The surface this antibody Fv covers on its target, the C-terminal domain-containing T6SS immunity protein Tdi1 from Gammaproteobacteria, combines acidic helices with loops rich in glycine and hydrophobic residues. Every structure and binding effect described here is computed, not measured.

Target sequence: MTIIQEIKEAWGWVGIEPIEIVGENDFGNLMIEDVNGRFWRLCPEDVDCKLVANNRDELNLLSKDQEFLEDWYMQPLVENAKDHLGELGIGQKYCLAIPGVLGGVYDLSNIKVSSLIEIIRFSGYLGKQIEDLPDGTQIKLKVVD

Starting design: VH: DVQLKQSGPGLVQPSQSLSITCTVSGFYRSSSSLHWVRQSPGKGLEWLGVIQSGSFTNYNAAFISRLTISKDNSKSQVFFKMNSLQANDTGIYYCGRMNRYDAMDYWGQGTSVTVSS VL: DIQMTQTTSSLSASLGDRVTISCRASQDVGKNRNWYQQKPDGTVKLLIYYLTTLRSGVPSRFSGSGSGTDYSLTISNLEQEDIATYFCQQHNSGPLTFGGGTKLEIK

Predicted starting complex, target first:
């Protein structure tokens, strides 16, 4: 199955109709063009996939925004992960073991290496489960040995 | 640019409720969490709680029995309600957006709250 | 809960000085150490996040450092606009916690 098909299978429930990946970061974030020429950011650590640009011109403006670039590249975290977990292999990405939306910290203690395909599948599954929960649901993380 | 604007009353009678609305504008990031902190003379800055992009909440255990955070995404508003205020709840209440490193990169202007004793 | 301690509550320095503000955590909390500036009018802004990362738009005279439980904010070449109270903060375990603040004054 292609990566575009994997995105549709895992995240199609948000209404994305993907045709092309136009960018990716080392944490498996994907910038995705849809059939209508709009752009979505798939953010596995936030368990989220949302429109971020309505056309290429808006995407180009976003790509020059310093706050967006800091958020996209996550460079301090990537450098720390590389130093302690090693370089990424083909098809691999860093990821949070506990996603940020569930209270996972953005630090080495909560980072692992996984395949991009698994990150897409798991984040889409989790996102769907969370979407079905009532608003205001409290999340309390438990340390699991 | 991201802005957080707070509204709500500044003087509260003992045992009454505090309500603050935080209105958010200028977001570029598809998801974000909104946090509440207060600053008081006796305890400095205290984290009170968070509402995540998926509407999940988490509260400081010291406040969980009397604090409710909720939101209306259609108006880009987050609501803070704390019941049963006492004199030691006097302080400045802030809403703020967190970046990925749990740093508040944008702060509201603050709501000064006085609870008469 | 993790305690963040800024033992110096007030600090006086001259314009042009190098100033170091210290913060100690009750246990090692990784790199999620942040520094904030609160101006006298109550406005607060983020200076440093992830231990050493300078927020975009913050002057390069600010820097963060630390290891283990000891952390510092350094201001080189102190300027009048740096009159403020400085807070450290962590989020690694339990609730977010802040230091008590260090008020910086110009002699």
């Amino acid at each position: 199955m292609t990566i575009i098909q994997e995105i549709k299978e895992a995240w199609g429930w948000v209404g994305i109709e993907p045709i092309e990946i136009v960018g990716e970061n080392d944490f498996g974030n994907l910038m995705i063009e849809d059939v209508n020429g709009r752009f979505w950011r798939l953010c596995p650590e936030d368990v989220d996939c949302k429109l971020v640009a309505n056309n290429r011109d808006e995407l180009n403006l976003l790509s020059k925004d310093q706050e967006f670039l800091e958020d996209w590249y996550m460079q301090p975290l990537v450098e720390n992960a590389k130093d302690h977990l090693g370089e990424l292999g083909i098809g691999q990405k860093y990821c949070l073991a506990i996603p940020g939306v569930l209270g996972g910290v953005y630090d080495l203690s909560n980072i692992k290496v996984s395949s991009l395909i698994e990150i897409i599948r798991f984040s889409g599954y989790l996102g769907k489960q969370i979407e079905d929960l009532p608003d205001g649901t409290q999340i309390k993380l438990k340390v699991v040995d | 640019d991201v802005q957080l604007k707070q509204s709500g009353p500044g003087l509260v009678q003992p045992s009454q409720s505090l309500s603050i609305t935080c209105t958010v504008s200028g977001f570029y990031r598809s998801s974000s969490s909104l946090h509440w902190v207060r600053q008081s003379p006796g305890k400095g800055l205290e984290w009170l709680g968070v509402i995540q992009s998926g509407s999940f909440t988490n509260y400081n255990a010291a406040f969980i029995s009397r604090l409710t955070i909720s939101k209306d995404n259609s108006k880009s508003q987050v609501f803070f309600k704390m019941n049963s205020l006492q004199a030691n709840d006097t302080g400045i209440y802030y809403c703020g957006r967190m970046n990925r490193y749990d740093a508040m990169d944008y702060w509201g202007q603050g709501t000064s709250v006085t609870v008469s004793s | 809960d993790i305690q963040m301690t800024q033992t110096t509550s007030s600090l006086s320095a001259s314009l042009g000085d190098r100033v170091t503000i210290s913060c100690r955590a009750s246990q090692d909390v990784g790199k999620n150490r942040n520094w904030y500036q609160q101006k006298p009018d109550g406005t607060v802004k983020l200076l440093i996040y992830y231990l050493t990362t300078l927020r975009s738009g913050v002057p390069s005279r600010f820097s963060g450092s630390g290891s283990g439980t000891d952390y510092s904010l350094t201001i080189s070449n102190l300027e009048q606009e740096d009159i403020a109270t400085y807070f450290c903060q962590q989020h690694n375990s339990g609730p977010l916690t802040f230091g008590g603040g260090t008020k910086l004054e110009i002699k």

Numbering runs sequentially along each chain. Antibody residues are marked heavy or light; all others are the target's. At the start, heavy Arg29 and Arg100 pair with target Asp46 and Asp71, heavy CDR-H2 runs along the loop from Gly136 to Ile139, and light Tyr50 lies against Pro76 and Leu77. Each variant is compared with the reference, the best design up to that point.

What happens with heavy Phe56Trp, heavy Tyr106Arg and light Asn32Ser together?

Result: Predicted binding is about the same, and the starting design remains the reference. Heavy Trp56, in CDR-H2, gains target Val101 but gives up Leu133 and Thr137. Heavy Arg106 replaces a hydrogen bond to Glu67 with a salt bridge, and light Ser32 hydrogen-bonds to Asp107. Heavy Arg29 loses its bridge to Asp46, so gains and losses may cancel.

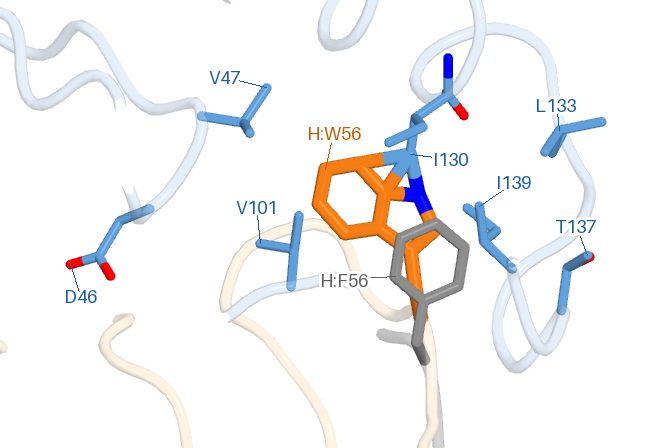
Heavy Phe56Trp near target Val101, Ile130 and Ile139, with the old side chain gray, the new one orange and target residues blue. Dashes in these pictures mark polar contacts in a single prediction; the text follows the consensus of the predictions, so the two can differ.

What does heavy Arg100Lys do in CDR-H3?

Result: Predicted affinity is higher, and this variant becomes the reference. Lysine keeps the salt bridges to target Glu45 and Asp71 and fits closely against Glu45, though it drops arginine's bridge to Asp46 and hydrogen bond to target Tyr106. Its smaller charged tip may suit an acidic pocket that also holds the positive Arg41.

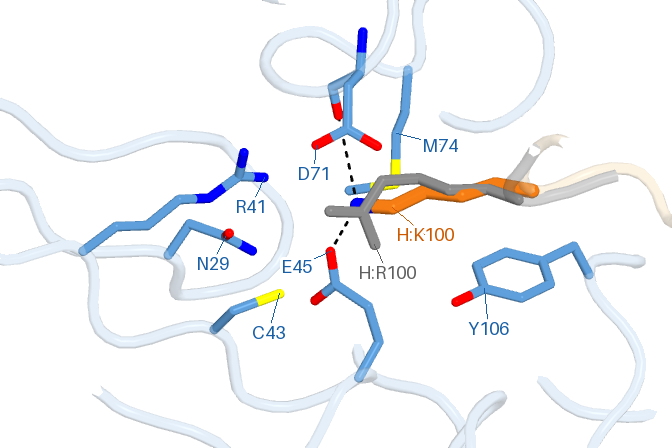
Heavy Arg100Lys among target Arg41, Glu45, Asp71 and Tyr106.

How does heavy Gln52Met fare in CDR-H2?

Result: Predicted affinity is essentially unchanged, so the edit is left behind. Methionine rests against target Val101 as glutamine does, and its greater hydrophobicity finds no new partner.

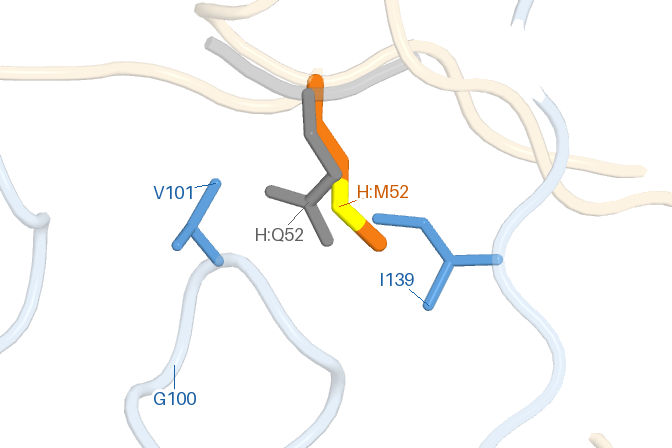
Heavy Gln52Met beside target Gly100, Val101 and Ile139.

What about heavy Tyr106Leu with light Gly30Arg?

Result: The pair is expected to hurt and is dropped. Heavy Tyr106, in CDR-H3, touches target Glu67 and hydrogen-bonds to it, whereas leucine has no polar group and makes no lasting contact. Light Arg30, in CDR-L1, only grazes Asp107, and neighboring light Lys31 loses its backbone hydrogen bond to that residue. Either edit could be responsible.

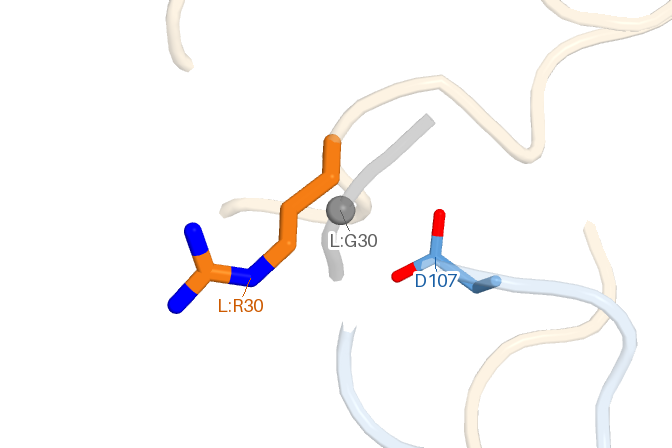
Light Gly30Arg near target Asp107.

What comes of combining heavy Gln52Leu, heavy Tyr59Gln and light Tyr49Trp?

Result: Predicted binding is much weaker, and the reference stands. Heavy Leu52 extends its contact from target Val101 to Leu102 and Gly103, and light Trp49, in the framework, reaches Pro76. However, heavy Gln59 largely loses the tyrosine's contact with Gln138, and light Lys31 and Tyr50 lose their hydrogen bonds to Asp107. The added nonpolar contact apparently cannot make up for this.

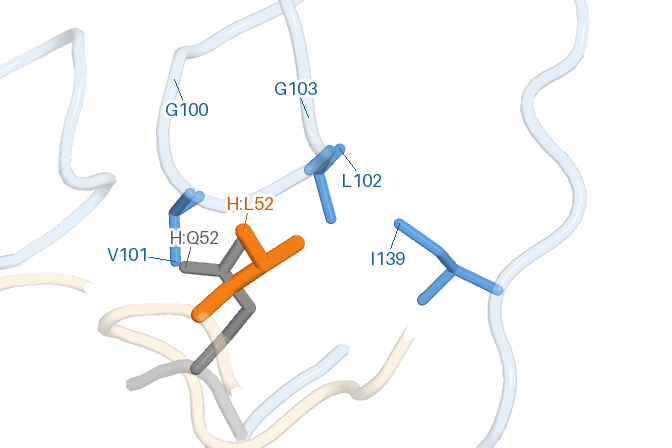
Heavy Gln52Leu beside target Val101, Leu102 and Gly103.

How do heavy Asp102Trp and light Ser56Arg affect the design?

Result: This variant is expected to be a stronger binder, and both edits enter the reference. In CDR-H3, an aspartate that hardly reaches target Val105 becomes a tryptophan lying against Gly103, where the lack of a side chain leaves backbone open to a flat ring. In CDR-L2, light Arg56 contacts Gln66 and forms a salt bridge with Glu70, which serine only brushes. Both plausibly contribute, but neither is tested alone.

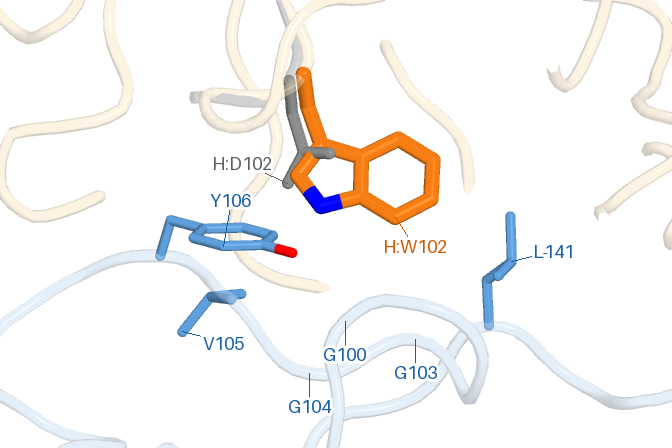
Heavy Asp102Trp by target Gly103, Gly104, Val105 and Tyr106.

Does heavy Asn58Gln change anything in CDR-H2?

Result: The edit is expected to make little difference and is not kept. Asparagine touches target Ile139 and hydrogen-bonds to its backbone. The longer glutamine gives up that bond while reaching Leu141, which looks like an even trade.

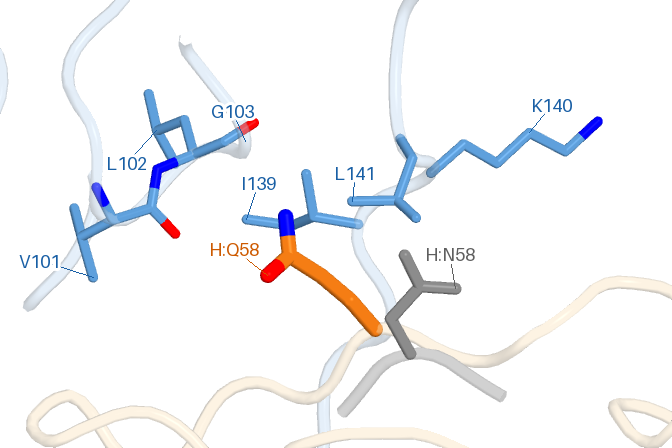
Heavy Asn58Gln near target Ile139, Lys140 and Leu141.

What is the effect of heavy Ser30Thr, light Val29Ile and light Asn32Ser?

Result: Predicted binding is stronger, and all three pass into the reference. Their own contacts do not explain why: heavy position 30, in CDR-H1, stays off the target, while light Ile29 and Ser32, in CDR-L1, only skim it around Asp107. Elsewhere, heavy Tyr28 gains a hydrogen bond to Asp71 and light His91 gains one to the Gly103 backbone, so the edits may help the loops settle. Light Asn32Ser also appears in the earlier neutral combination and cannot be singled out.

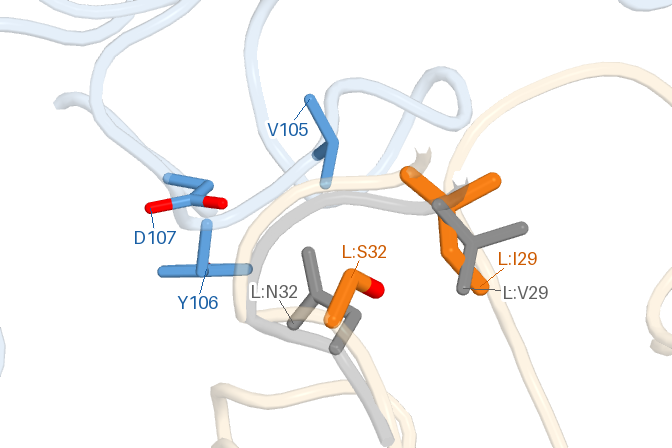
Light Asn32Ser and Val29Ile near target Val105, Tyr106 and Asp107.

What follows from heavy Ser55Gly, light Asn92Arg and light Gly94Tyr?

Result: Predicted affinity is far lower, and none is retained. Heavy Gly55 keeps the backbone hydrogen bond to target Gly136, while the larger CDR-L3 side chains make only glancing contact. Heavy Tyr28, Arg29 and Gln52 lose polar links to Asp71, Asp46 and the Val101 backbone, respectively. Added flexibility in CDR-H2 or bulk in CDR-L3 may shift the fit.

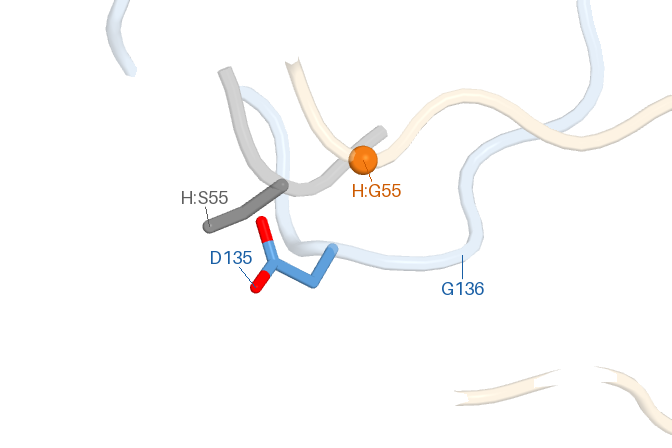
Heavy Ser55Gly beside target Asp135 and Gly136.

How does light Tyr50Trp perform in CDR-L2?

Result: On its own, this edit is expected to hurt badly, so tyrosine stays. Tryptophan still covers target Pro76, Leu77 and Asp107, but loses the tyrosine's hydrogen bonds to Asn80 and Asp107. The same heavy-chain links as in the previous variant also vanish. The site seems to need a hydroxyl-bearing ring of tyrosine's size.

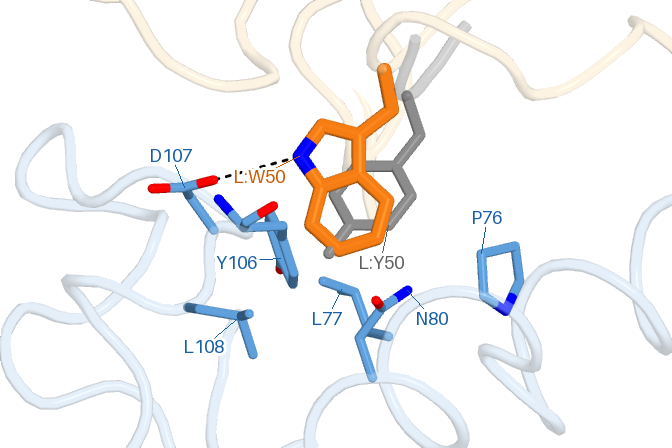
Light Tyr50Trp among target Pro76, Leu77, Asn80 and Asp107.

Where do heavy Gln52Phe, heavy Phe56Leu and light Gly94Tyr lead?

Result: This variant is expected to be a weaker binder and is set aside. Heavy Phe52 reaches target Ile139 but cannot make the hydrogen bond that glutamine now offers the Val101 backbone. Heavy Leu56 trades Val101 and Leu102 for Thr137. Light Tyr94 moves against Gly103 while heavy Trp102 and light His91 lose interactions there, suggesting competition for space.

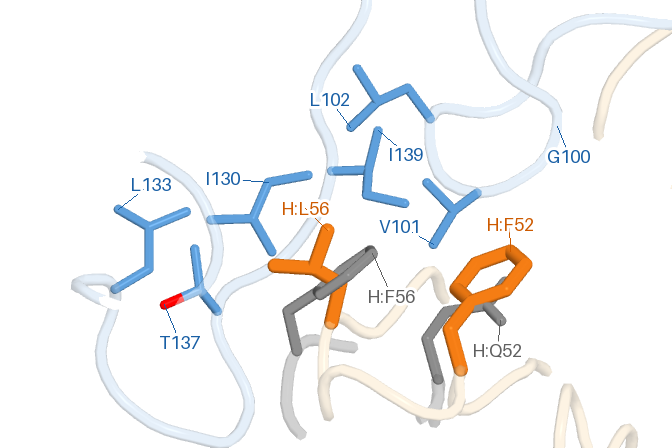
Heavy Phe56Leu and Gln52Phe near target Val101, Leu102, Ile130 and Ile139.

What if heavy Ser53Asn, heavy Tyr59Pro and light Tyr50Arg are introduced together?

Result: Predicted binding is far weaker, leaving the reference in place. Heavy Asn53, in CDR-H2, gains hydrogen bonds to target Asp48 and Lys50, and heavy Pro59 still touches Gln138. Light Arg50 forms a salt bridge with Asp107 but abandons Pro76, Leu77 and Asn80. Charge is probably a poor substitute for the ring, though proline may also strain CDR-H2.

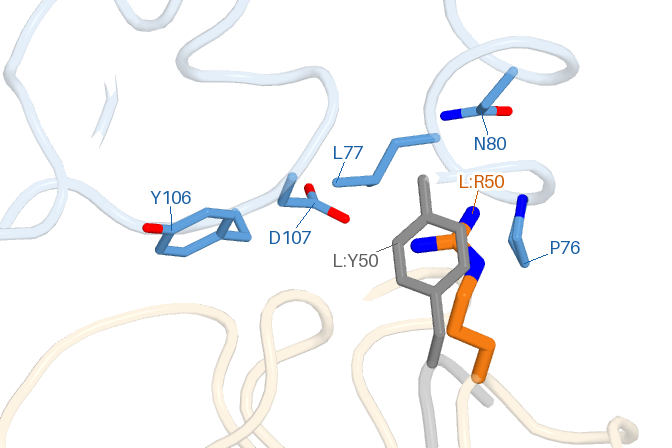
Light Tyr50Arg near target Pro76, Leu77, Asn80 and Asp107.

How does the design respond to heavy Gln52Ala, heavy Asp105Glu and light Tyr49Arg?

Result: The combination is expected to hurt greatly and is discarded. Heavy Ala52 is too short to hold target Val101 or bond to its backbone. Heavy Glu105, in CDR-H3, keeps a negative charge near Glu67, and heavy Arg97 loses its salt bridge to that residue. Light Arg49 gains a bridge to Glu70, apparently too little to compensate.

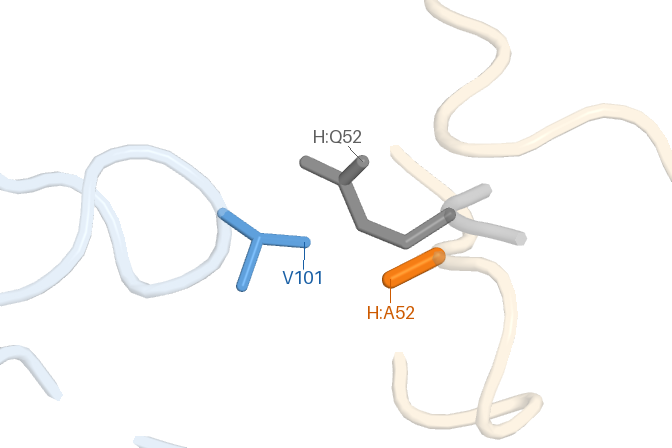
Heavy Gln52Ala beside target Val101.

What do heavy Tyr28Ser, heavy Tyr59Phe and light Tyr50Met do?

Result: Predicted affinity is much lower, and the edits are not adopted. Heavy Ser28, in CDR-H1, loses the tyrosine's hydrogen bonds to target Arg41 and Asp71 and its contact with Leu62 and Phe68. Light Met50 makes no hydrogen bonds and only fringes Leu77 and Asn80. Heavy Phe59 preserves contact with Gln138, so the other two edits are the likelier causes.

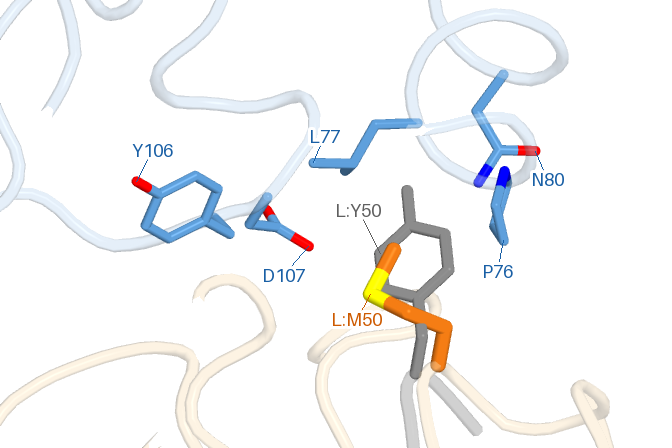
Light Tyr50Met near target Pro76, Leu77, Asn80 and Asp107.

The best design overall carries heavy Ser30Thr, Arg100Lys and Asp102Trp, with light Val29Ile, Asn32Ser and Ser56Arg. It is expected to be a much stronger binder than the start, and its interface is modelled with confidence.

Final design: VH: DVQLKQSGPGLVQPSQSLSITCTVSGFYRTSSSLHWVRQSPGKGLEWLGVIQSGSFTNYNAAFISRLTISKDNSKSQVFFKMNSLQANDTGIYYCGRMNKYWAMDYWGQGTSVTVSS VL: DIQMTQTTSSLSASLGDRVTISCRASQDIGKSRNWYQQKPDGTVKLLIYYLTTLRRGVPSRFSGSGSGTDYSLTISNLEQEDIATYFCQQHNSGPLTFGGGTKLEIK

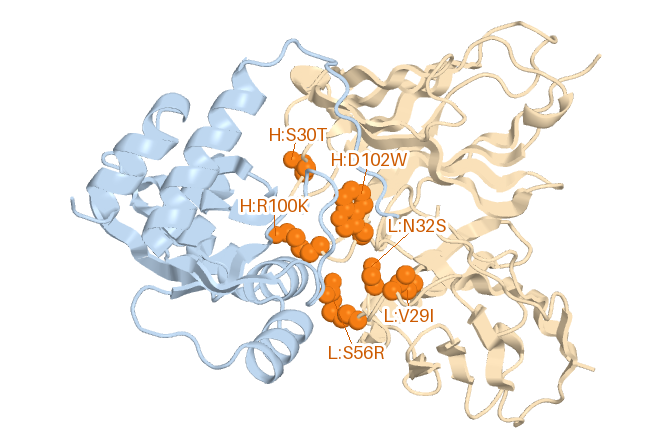
The whole final complex, with the target pale blue, the binder pale orange and the side chains that differ from the start as orange spheres.

Against this target, the predictions favor positive side chains placed to meet its acidic residues: heavy Lys100 at Glu45 and Asp71, heavy Arg29 at Asp46 and Asp71, heavy Arg97 at Glu67 and light Arg56 at Glu70. They favor tyrosine where a ring can both lie against the surface and hydrogen-bond, most clearly at light 50 and probably at heavy 28. The target's loops appear to suit heavy Trp102 over Gly103, heavy Phe56 among Val101, Leu102, Ile130 and Ile139, and heavy Gln52 at Val101, while the backbone of heavy 55 and 57 pairs with the stretch from Gly136 to Ile139.

Above all, the predictions argue against replacing light Tyr50. Less certainly, because the edits come in groups, they disfavor shrinking heavy 28 or 52, leucine at heavy 106, and bulk at light 94. A new salt bridge or nonpolar contact offers little predicted benefit when established hydrogen bonds are lost along the way.